# Editing a minibinder against a bacterial phosphoesterase

The target is a phosphoesterase from the Terrabacteria group, possibly one domain of a larger protein.

Target sequence: MATIGVLSDTHLPKKGPQLPGIVLDKLQGVDLILHAGDLTTVSVLQSLTQIAPVQAVAGNVDPPELAAQLGWTRIVNVAGNRIGLTHGHLGHGKSTPERAWNTFAGQRTDIIIFGHSHISHEEWRDGVLLLNPGSPTDKRRQPNFSFCLLHISQQIEIEWVFFV

Starting minibinder, 70 residues: MTLERAEKLIENPRFRELWERFYKRPFVIEIVDSNSEEDRAFLVFQIELFLQNLLDKGKITEDEFFEFLQ

Folding the sequences together gives this model.
């Protein structure tokens, strides 16, 4: 019933003048876009809001003024699902997925979306989808740039987009 | 824009019509499940970004833009 674009760690303008065309093309027609932080300019949000409404949180390298506007965590309700959004640089844990997981301890979530590591991550833990879309602009040591679409109906389906 | 203005604006029929025409889908702002000041500040920010998009695309006039913000 709902299609959600999921991005993180765009790091613009350092990693390019604009979002890649494949990102913008694949996001056409989504109901909502989630960004898990490290944008690092408002122009990224402006570009995304031309496509769909955006929910975003700040990451560790976002400017302080932008971070104040975004906040560090958020829970969003989409098609009966509670989605926790965090960057994954704060909180308790030795790894980014653990920090993201622990950020929402004691709160009901169906999906937790995080970033920070630039590593695509898909894990079902205790009935919760723990998801990092990777980075569409800064793949680090990963073989591909990445982001994903969530298709939410009676079940949650992930459409990964990997590209070079 | 103030939070009070933003909350009134999401109830405004003209604003909802602009949203629905722009995104080509029913008006839905996903309500965060929190009364935190952070989430409310983001609502204001989100609406301001949308209004700026409308202005930049020539979908509203400067007079309409400032009228929405006040």
């Amino acid at each position: 019933m709902a299609t959600i674009g999921v991005l993180s760690d765009t790091h613009l303008p350092k990693k390019g003048p604009q979002l890649p065309g494949i990102v913008l093309d694949k996001l056409q027609g989504v109901d909502l876009i989630l960004h898990a932080g490290d944008l690092t300019t408002v122009s990224v949000l402006q570009s995304l809001t031309q496509i769909a409404p955006v929910q975003a949180v700040a990451g560790n390298v976002d400017p302080p003024e932008l971070a104040a506007q975004l906040g560090w965590t958020r829970i969003v309700n989409v098609a009966g699902n509670r989605i926790g959004l965090t960057h994954g640089h704060l909180g308790h844990g030795k790894s980014t997925p653990e920090r993201a997981w622990n950020t929402f301890a004691g709160q009901r979530t169906d999906i937790i979306i995080f970033g920070h590591s630039h590593i695509s991550h898909e894990e079902w833990r205790d009935g919760v989808l723990l998801l990092n879309p990777g980075s569409p602009t800064d793949k680090r040591r990963q073989p591909n740039f990445s982001f994903c679409l969530l298709h939410i109906s009676q079940q949650i389906e992930i459409e990964w987009v990997f590209f070079v | 824009m103030t939070l009070e203005r933003a909350e009134k604006l999401i109830e405004n029929p003209r604003f909802r019509e602009l949203w629905e025409r722009f995104y080509k889908r029913p008006f839905v702002i996903e309500i965060v499940d929190s009364n935190s000041e952070e989430d409310r500040a983001f609502l204001v920010f989100q609406i301001e970004l949308f209004l700026q998009n409308l202005l930049d695309k020539g979908k509203i006039t400067e007079d309409e833009f400032f009228e929405f913000l006040q």

The site spans the target's helical residues V42 to I51, the loop and strand from A52 to A56, and a helical patch around L70. Target D31 and R74 offer charged groups. The binder meets this surface with its second and third helices and the loop between them.

All structures here are predicted, and every outcome is computed from them rather than measured. Each variant is made from, and compared with, the best design so far, called the working design.

## 1. What does I31E + F42Y do?

I31E + F42Y performs about level with the start in silico and is not kept. On the binder's third helix, F42 lies against target Q55, L70 and R74. Tyrosine preserves these contacts and hydrogen-bonds to the target's V54 backbone, while binder Q46 loses its own bond there, so the changes may offset each other. In the loop, E31 adds a backbone bond to target N77.

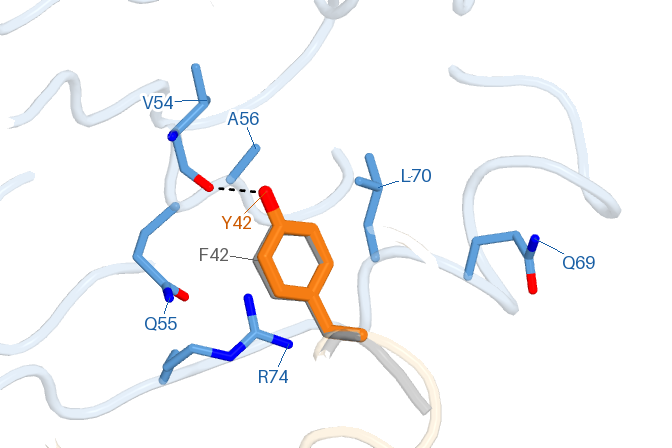
F42Y near target V54, Q55, L70 and R74, with the old side chain gray, the new one orange and target residues blue. The close-ups each come from a single predicted structure, whose polar contacts are dashed; the text follows the consensus of the predictions, so the two can differ.

## 2. How does E38D + F42I fare?

E38D + F42I underperforms badly in silico. Binder E38 originally touches target G71, but the variant cannot be placed reliably. A shorter acid, the loss of the ring at 42, or both could be responsible.

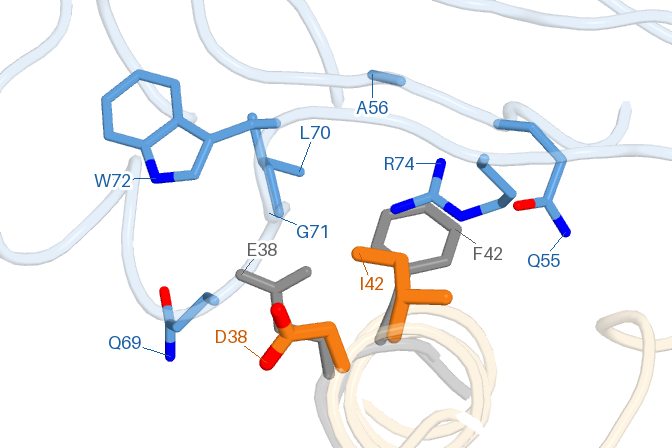
E38D and F42I beside target Q55, L70, G71 and R74.

## 3. What happens with Y23L + D33Y?

With Y23L + D33Y, the modelled interaction gets much weaker. Y23, on the binder's second helix, hydrogen-bonds to the target's T49 backbone and rests against I51, A52 and P53. Leucine cannot supply that bond. Binder D33 has no stable contact to lose, so Y23L is the likelier cause, though no dependable pose emerges.

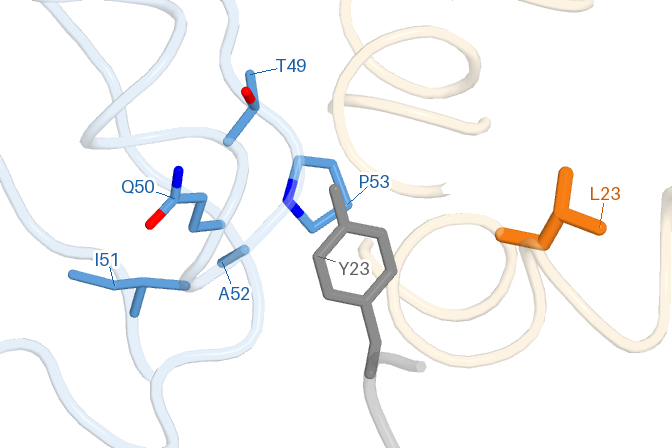
Y23L overlaid on the earlier design's pose, beside target T49 to P53.

## 4. Where does R25K + F42I land?

R25K + F42I falls far below the working design in silico. In the binder's loop, lysine retains arginine's salt bridge to target D31 and hydrogen bond to the G29 backbone. Isoleucine at 42 reaches target L70 and R74 but loses Q55, suggesting that a short, branched side chain cannot span this patch.

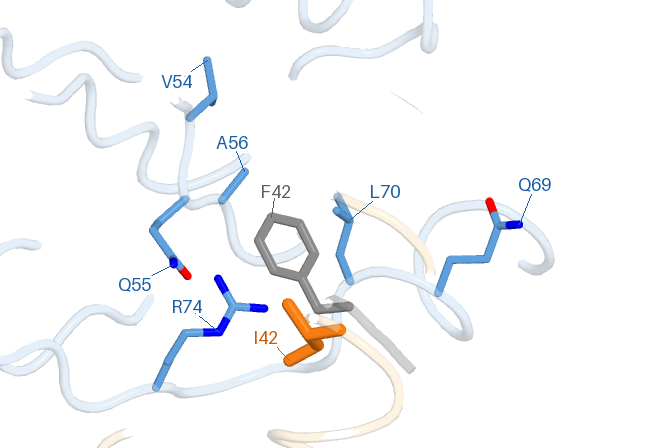
F42I among target Q55, L70 and R74.

## 5. What comes of F45M + Q52S?

F45M + Q52S leaves the modelled interaction essentially unchanged and is set aside. On the third helix, binder F45 covers target L45, L66, Q69 and L70. Methionine trades L70 for V42, so a flexible hydrophobic chain seems adequate for this leucine-rich surface. Binder position 52 only grazes target Q46 either way.

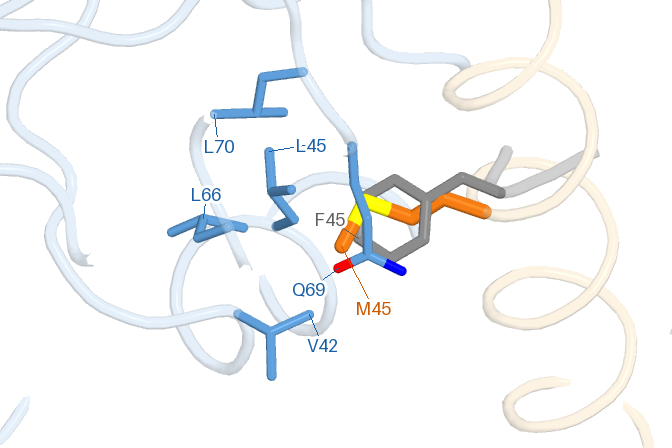
F45M with target V42, L45, L66, Q69 and L70.

## 6. How about Y23M + I31S?

Y23M + I31S underperforms by a wide margin in silico, and its placement is uncertain. Binder I31 has no consistent partner, which points toward position 23. Methionine offers neither a flat ring for target P53 nor a hydroxyl for the T49 backbone.

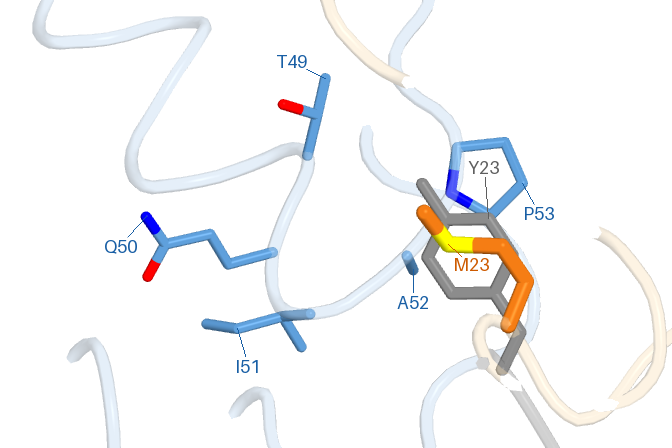
Y23M superimposed on the earlier pose, near target T49, I51 and P53.

## 7. What does F42M + Q46L change?

F42M + Q46L makes the modelled interaction far weaker. Methionine still meets target Q55, L70 and R74. One helical turn along, leucine replaces binder Q46's hydrogen bond to the target's V54 backbone with simple packing. Binder L49 and K57 also lose touch with target L45 and Q50, respectively, perhaps because the helix sits differently.

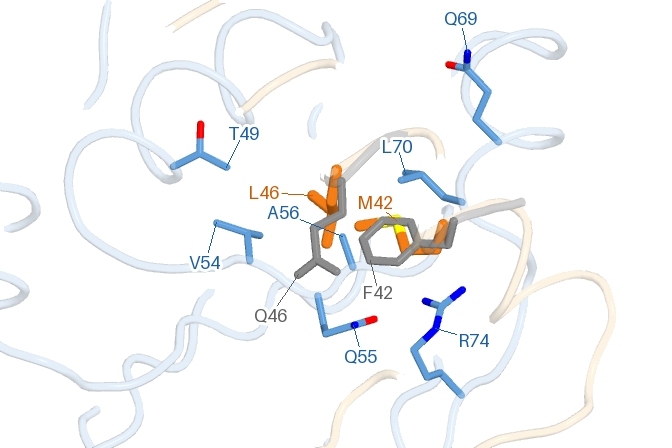
F42M and Q46L near target V54, Q55, L70 and R74.

## 8. How does E30L + F42M compare?

E30L + F42M underperforms in silico. Binder position 30 gives up target V76 and merely brushes L32. M42 keeps the same partners as phenylalanine, so any cost there may lie in the quality of the fit.

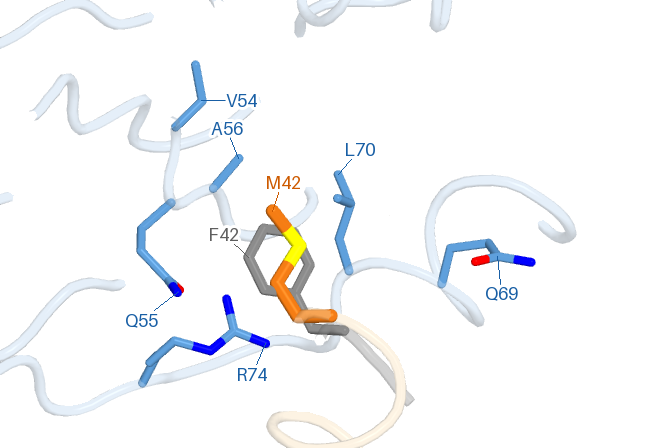
F42M beside target Q55, L70 and R74.

## 9. What follows from F45E + Q52N?

The modelled interaction weakens sharply with F45E + Q52N, and no trustworthy arrangement is found. Glutamate would bring a charge against target L45, L66 and L70, where shedding water is likely to be costly. That seems a better explanation than the edit at peripheral binder position 52.

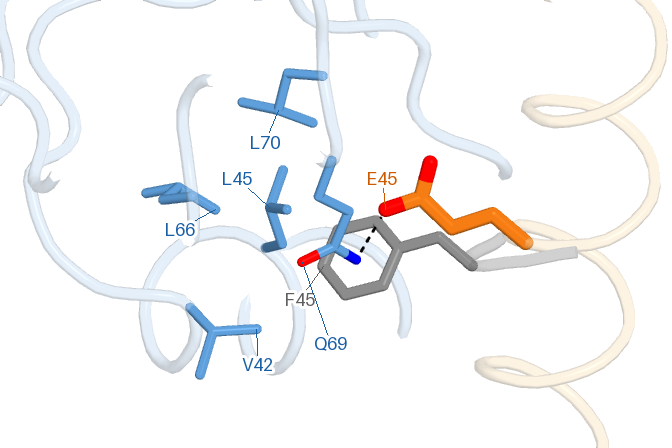
F45E with target L45, L66 and L70.

## 10. How does D33E + F42Q perform?

D33E + F42Q underperforms heavily in silico. Binder position 33 still lacks a lasting contact. Q42 gains a hydrogen bond to the target's A56 backbone but loses L70, suggesting that the polar bond does not repay the lost hydrophobic packing.

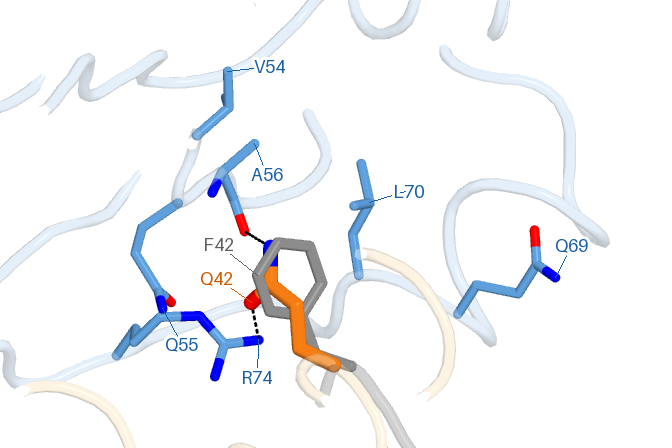
F42Q near target Q55, A56, L70 and R74.

## 11. What about Y23I + Q52N?

Y23I + Q52N gives a much weaker modelled interaction, with no reliable binding geometry. Isoleucine, like leucine and methionine, is hydrophobic but cannot reproduce tyrosine's bond to target T49. Q52N has now appeared in two poor variants, so its contribution cannot be excluded.

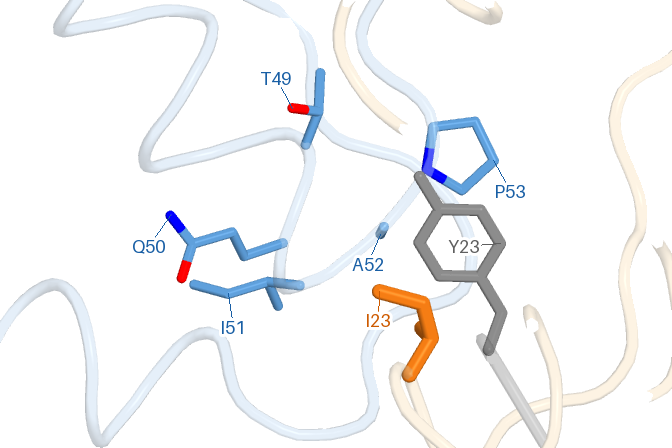
Y23I alongside target T49 to P53.

## 12. What is the effect of E30S + F42H?

In silico, E30S + F42H greatly underperforms the working design. Histidine hydrogen-bonds to target Q55, R74 and the Q69 backbone while still touching L70. Binder S30 exchanges contact with target V76 for a backbone hydrogen bond to Q55. The added bonds do not rescue the variant, perhaps because position 42 needs a larger, less polar ring.

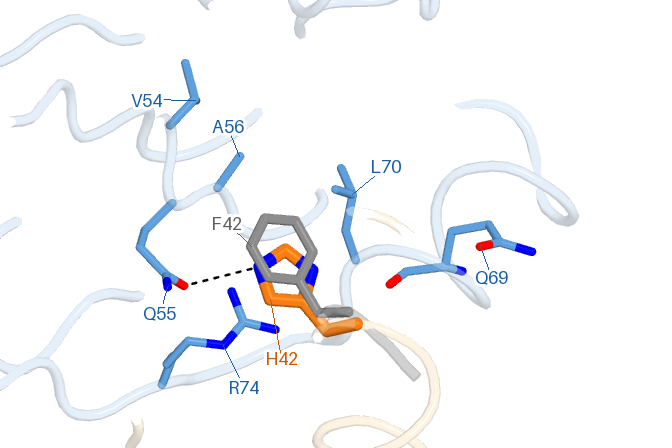
F42H among target Q55, Q69, L70 and R74.

## 13. How does Y23F + N53F turn out?

Y23F + N53F leaves the modelled interaction far weaker. F23 retains the ring packing but lacks the hydroxyl that bonds to target T49. On the third helix, F53 leans on target Q50 and forfeits asparagine's hydrogen bonds to target Q46 and T49. Polar contacts here appear valuable, although the two losses cannot be separated.

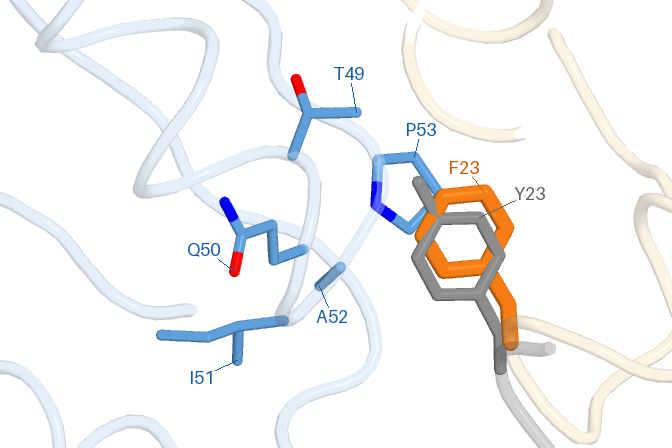
Y23F next to target T49, I51, A52 and P53.

## 14. What does E30V + N53H bring?

E30V + N53H underperforms in silico. Valine touches target L32 and V76, and histidine hydrogen-bonds to target T49 and the Q46 backbone. Binder K57 loses target Q50, but otherwise the contacts offer little explanation.

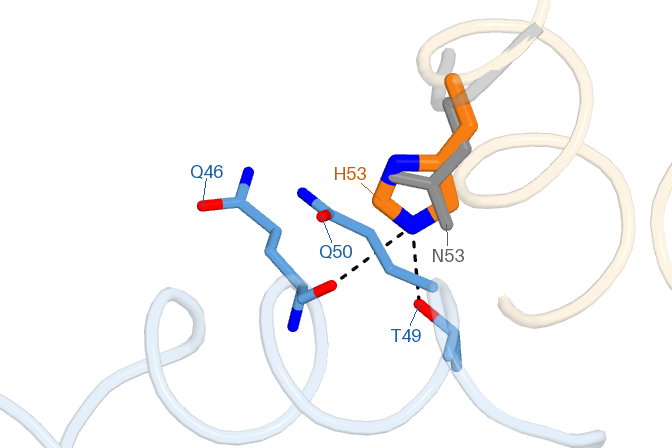
N53H with target Q46, T49 and Q50.

## 15. How does R25K + A41K fare?

R25K + A41K outperforms the start in silico and becomes the working design. K25 preserves the salt bridge to target D31 and the bond to the G29 backbone. On the third helix, A41 only skims target Q69, and its lysine replacement finds no regular partner. These contacts do not explain the gain.

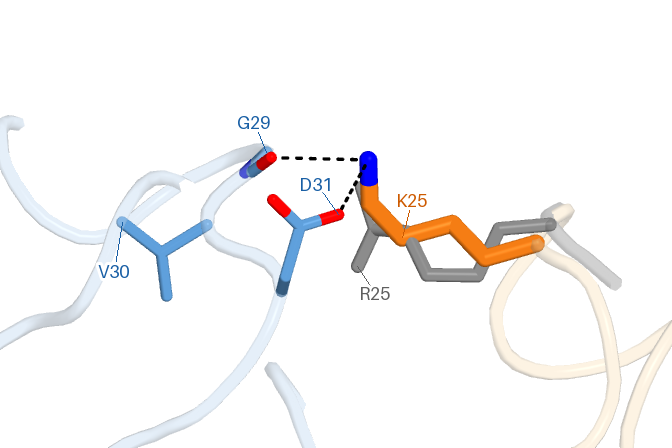
R25K beside target G29, V30 and D31.

## 16. What happens with Y23T + F45Q?

Y23T + F45Q severely underperforms the new working design in silico and cannot be positioned with confidence. Threonine is probably too short to stand in for tyrosine along target T49 to P53, while glutamine brings a polar amide to the target's leucine patch. Either could be damaging.

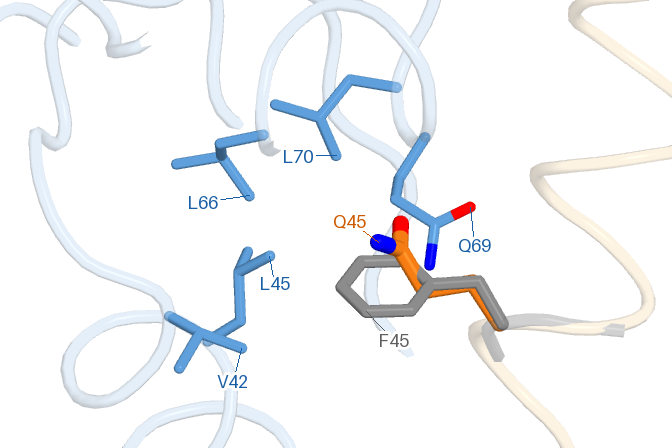
F45Q overlaid on the earlier pose, near target V42, L45, L66 and L70.

## 17. Where does I31Y + Q46F land?

With I31Y + Q46F, the modelled interaction gets stronger, and both edits are carried forward. Binder position 46 surrenders its hydrogen bond to the target's V54 backbone and lays a ring against T49 and P53. Binder F42 now reaches target V54, while Y31 makes only glancing contact with target I75. Added hydrophobic packing is a plausible reason, though neither edit is tested alone.

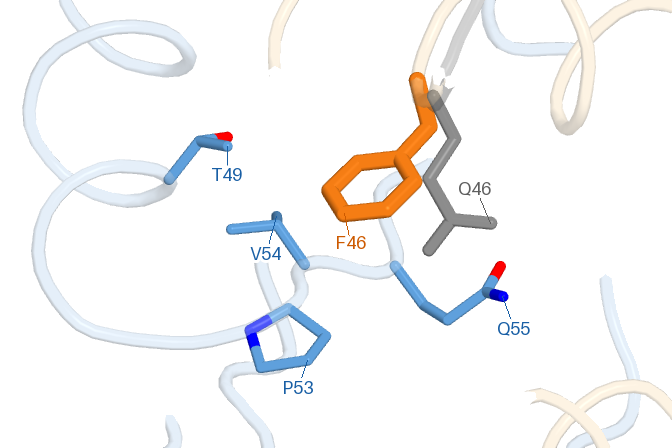
Q46F near target T49, P53, V54 and Q55.

## 18. What does F42Y + D56M do?

F42Y + D56M outperforms the working design in silico and replaces it. Tyrosine keeps the ring's contacts and adds a hydrogen bond to the target's V54 backbone. Binder position 56 has no persistent contact before or after. Elsewhere, binder Y31 gains target D31 and Q55, while binder L49 and N53 lose hydrogen bonds to target Q46.

In variant 1, the bond from Y42 came at the expense of the one from binder Q46. With F46 in place there is no such bond to lose, which may explain the difference, although the accompanying edits differ too.

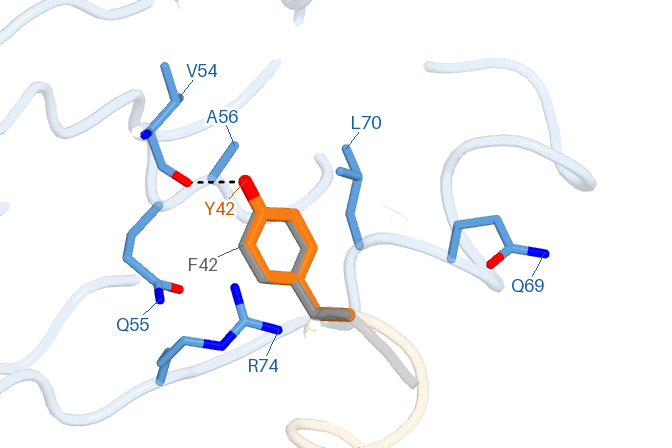
F42Y among target V54, Q55, L70 and R74.

## 19. How does E30S + E38S compare?

E30S + E38S weakens the modelled interaction and is not kept. Binder E30 now rests against target N77, which serine scarcely reaches. S38 only brushes target L70, G71 and R74, where glutamate had no stable contact. Binder Y31 and D39 also lose packing against target D31 and R74, respectively, suggesting a looser fit around the loop.

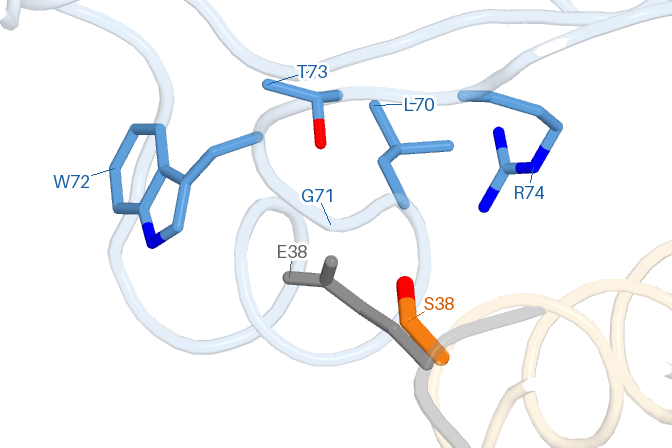
E38S beside target L70, G71 and R74.

## The resulting design

The best design is variant 18, which carries R25K + I31Y + A41K + F42Y + Q46F + D56M. It far outperforms the start in silico, and its interface is predicted with confidence.

Final sequence: MTLERAEKLIENPRFRELWERFYKKPFVIEYVDSNSEEDRKYLVFFIELFLQNLLMKGKITEDEFFEFLQ

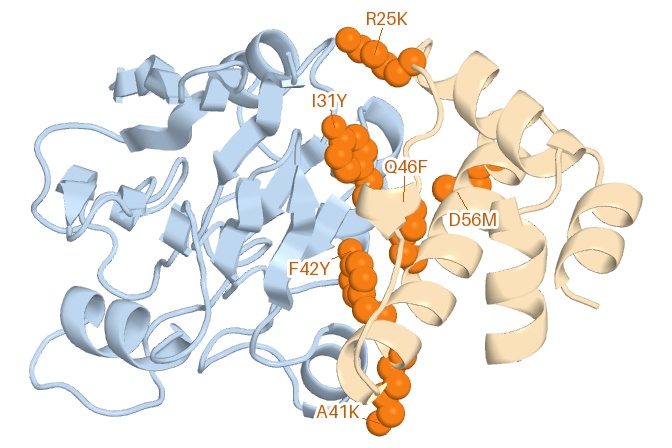
The final complex, with the target pale blue, the binder pale orange and side chains that differ from the start as orange spheres.

## What this target wants from a binder

The predictions favor an aromatic, largely hydrophobic face on the binder's third helix. Position 42 suits phenylalanine or tyrosine across target Q55, L70 and R74, with tyrosine also bonding to the V54 backbone. Binder F46 covers target T49 and P53. Position 45 takes phenylalanine or methionine against the target's leucine patch, with binder L49 alongside.

Around that face, the models favor binder Y23 for its ring and its bond to target T49, and asparagine at 53 for hydrogen bonding near target Q46. Lysine or arginine at 25 pairs with target D31, and binder D39 with target R74. In the final loop, E30 touches target N77, and Y31 lies against target D31, L32, P53 and V78.

The predictions disfavor variants that replace Y23 or N53, put isoleucine, methionine, glutamine or histidine at 42, make 45 polar, or give up E30. All edits came in pairs, so these preferences are inferred from patterns. Overall, a new hydrogen bond looks most useful when the hydrophobic packing around it stays intact.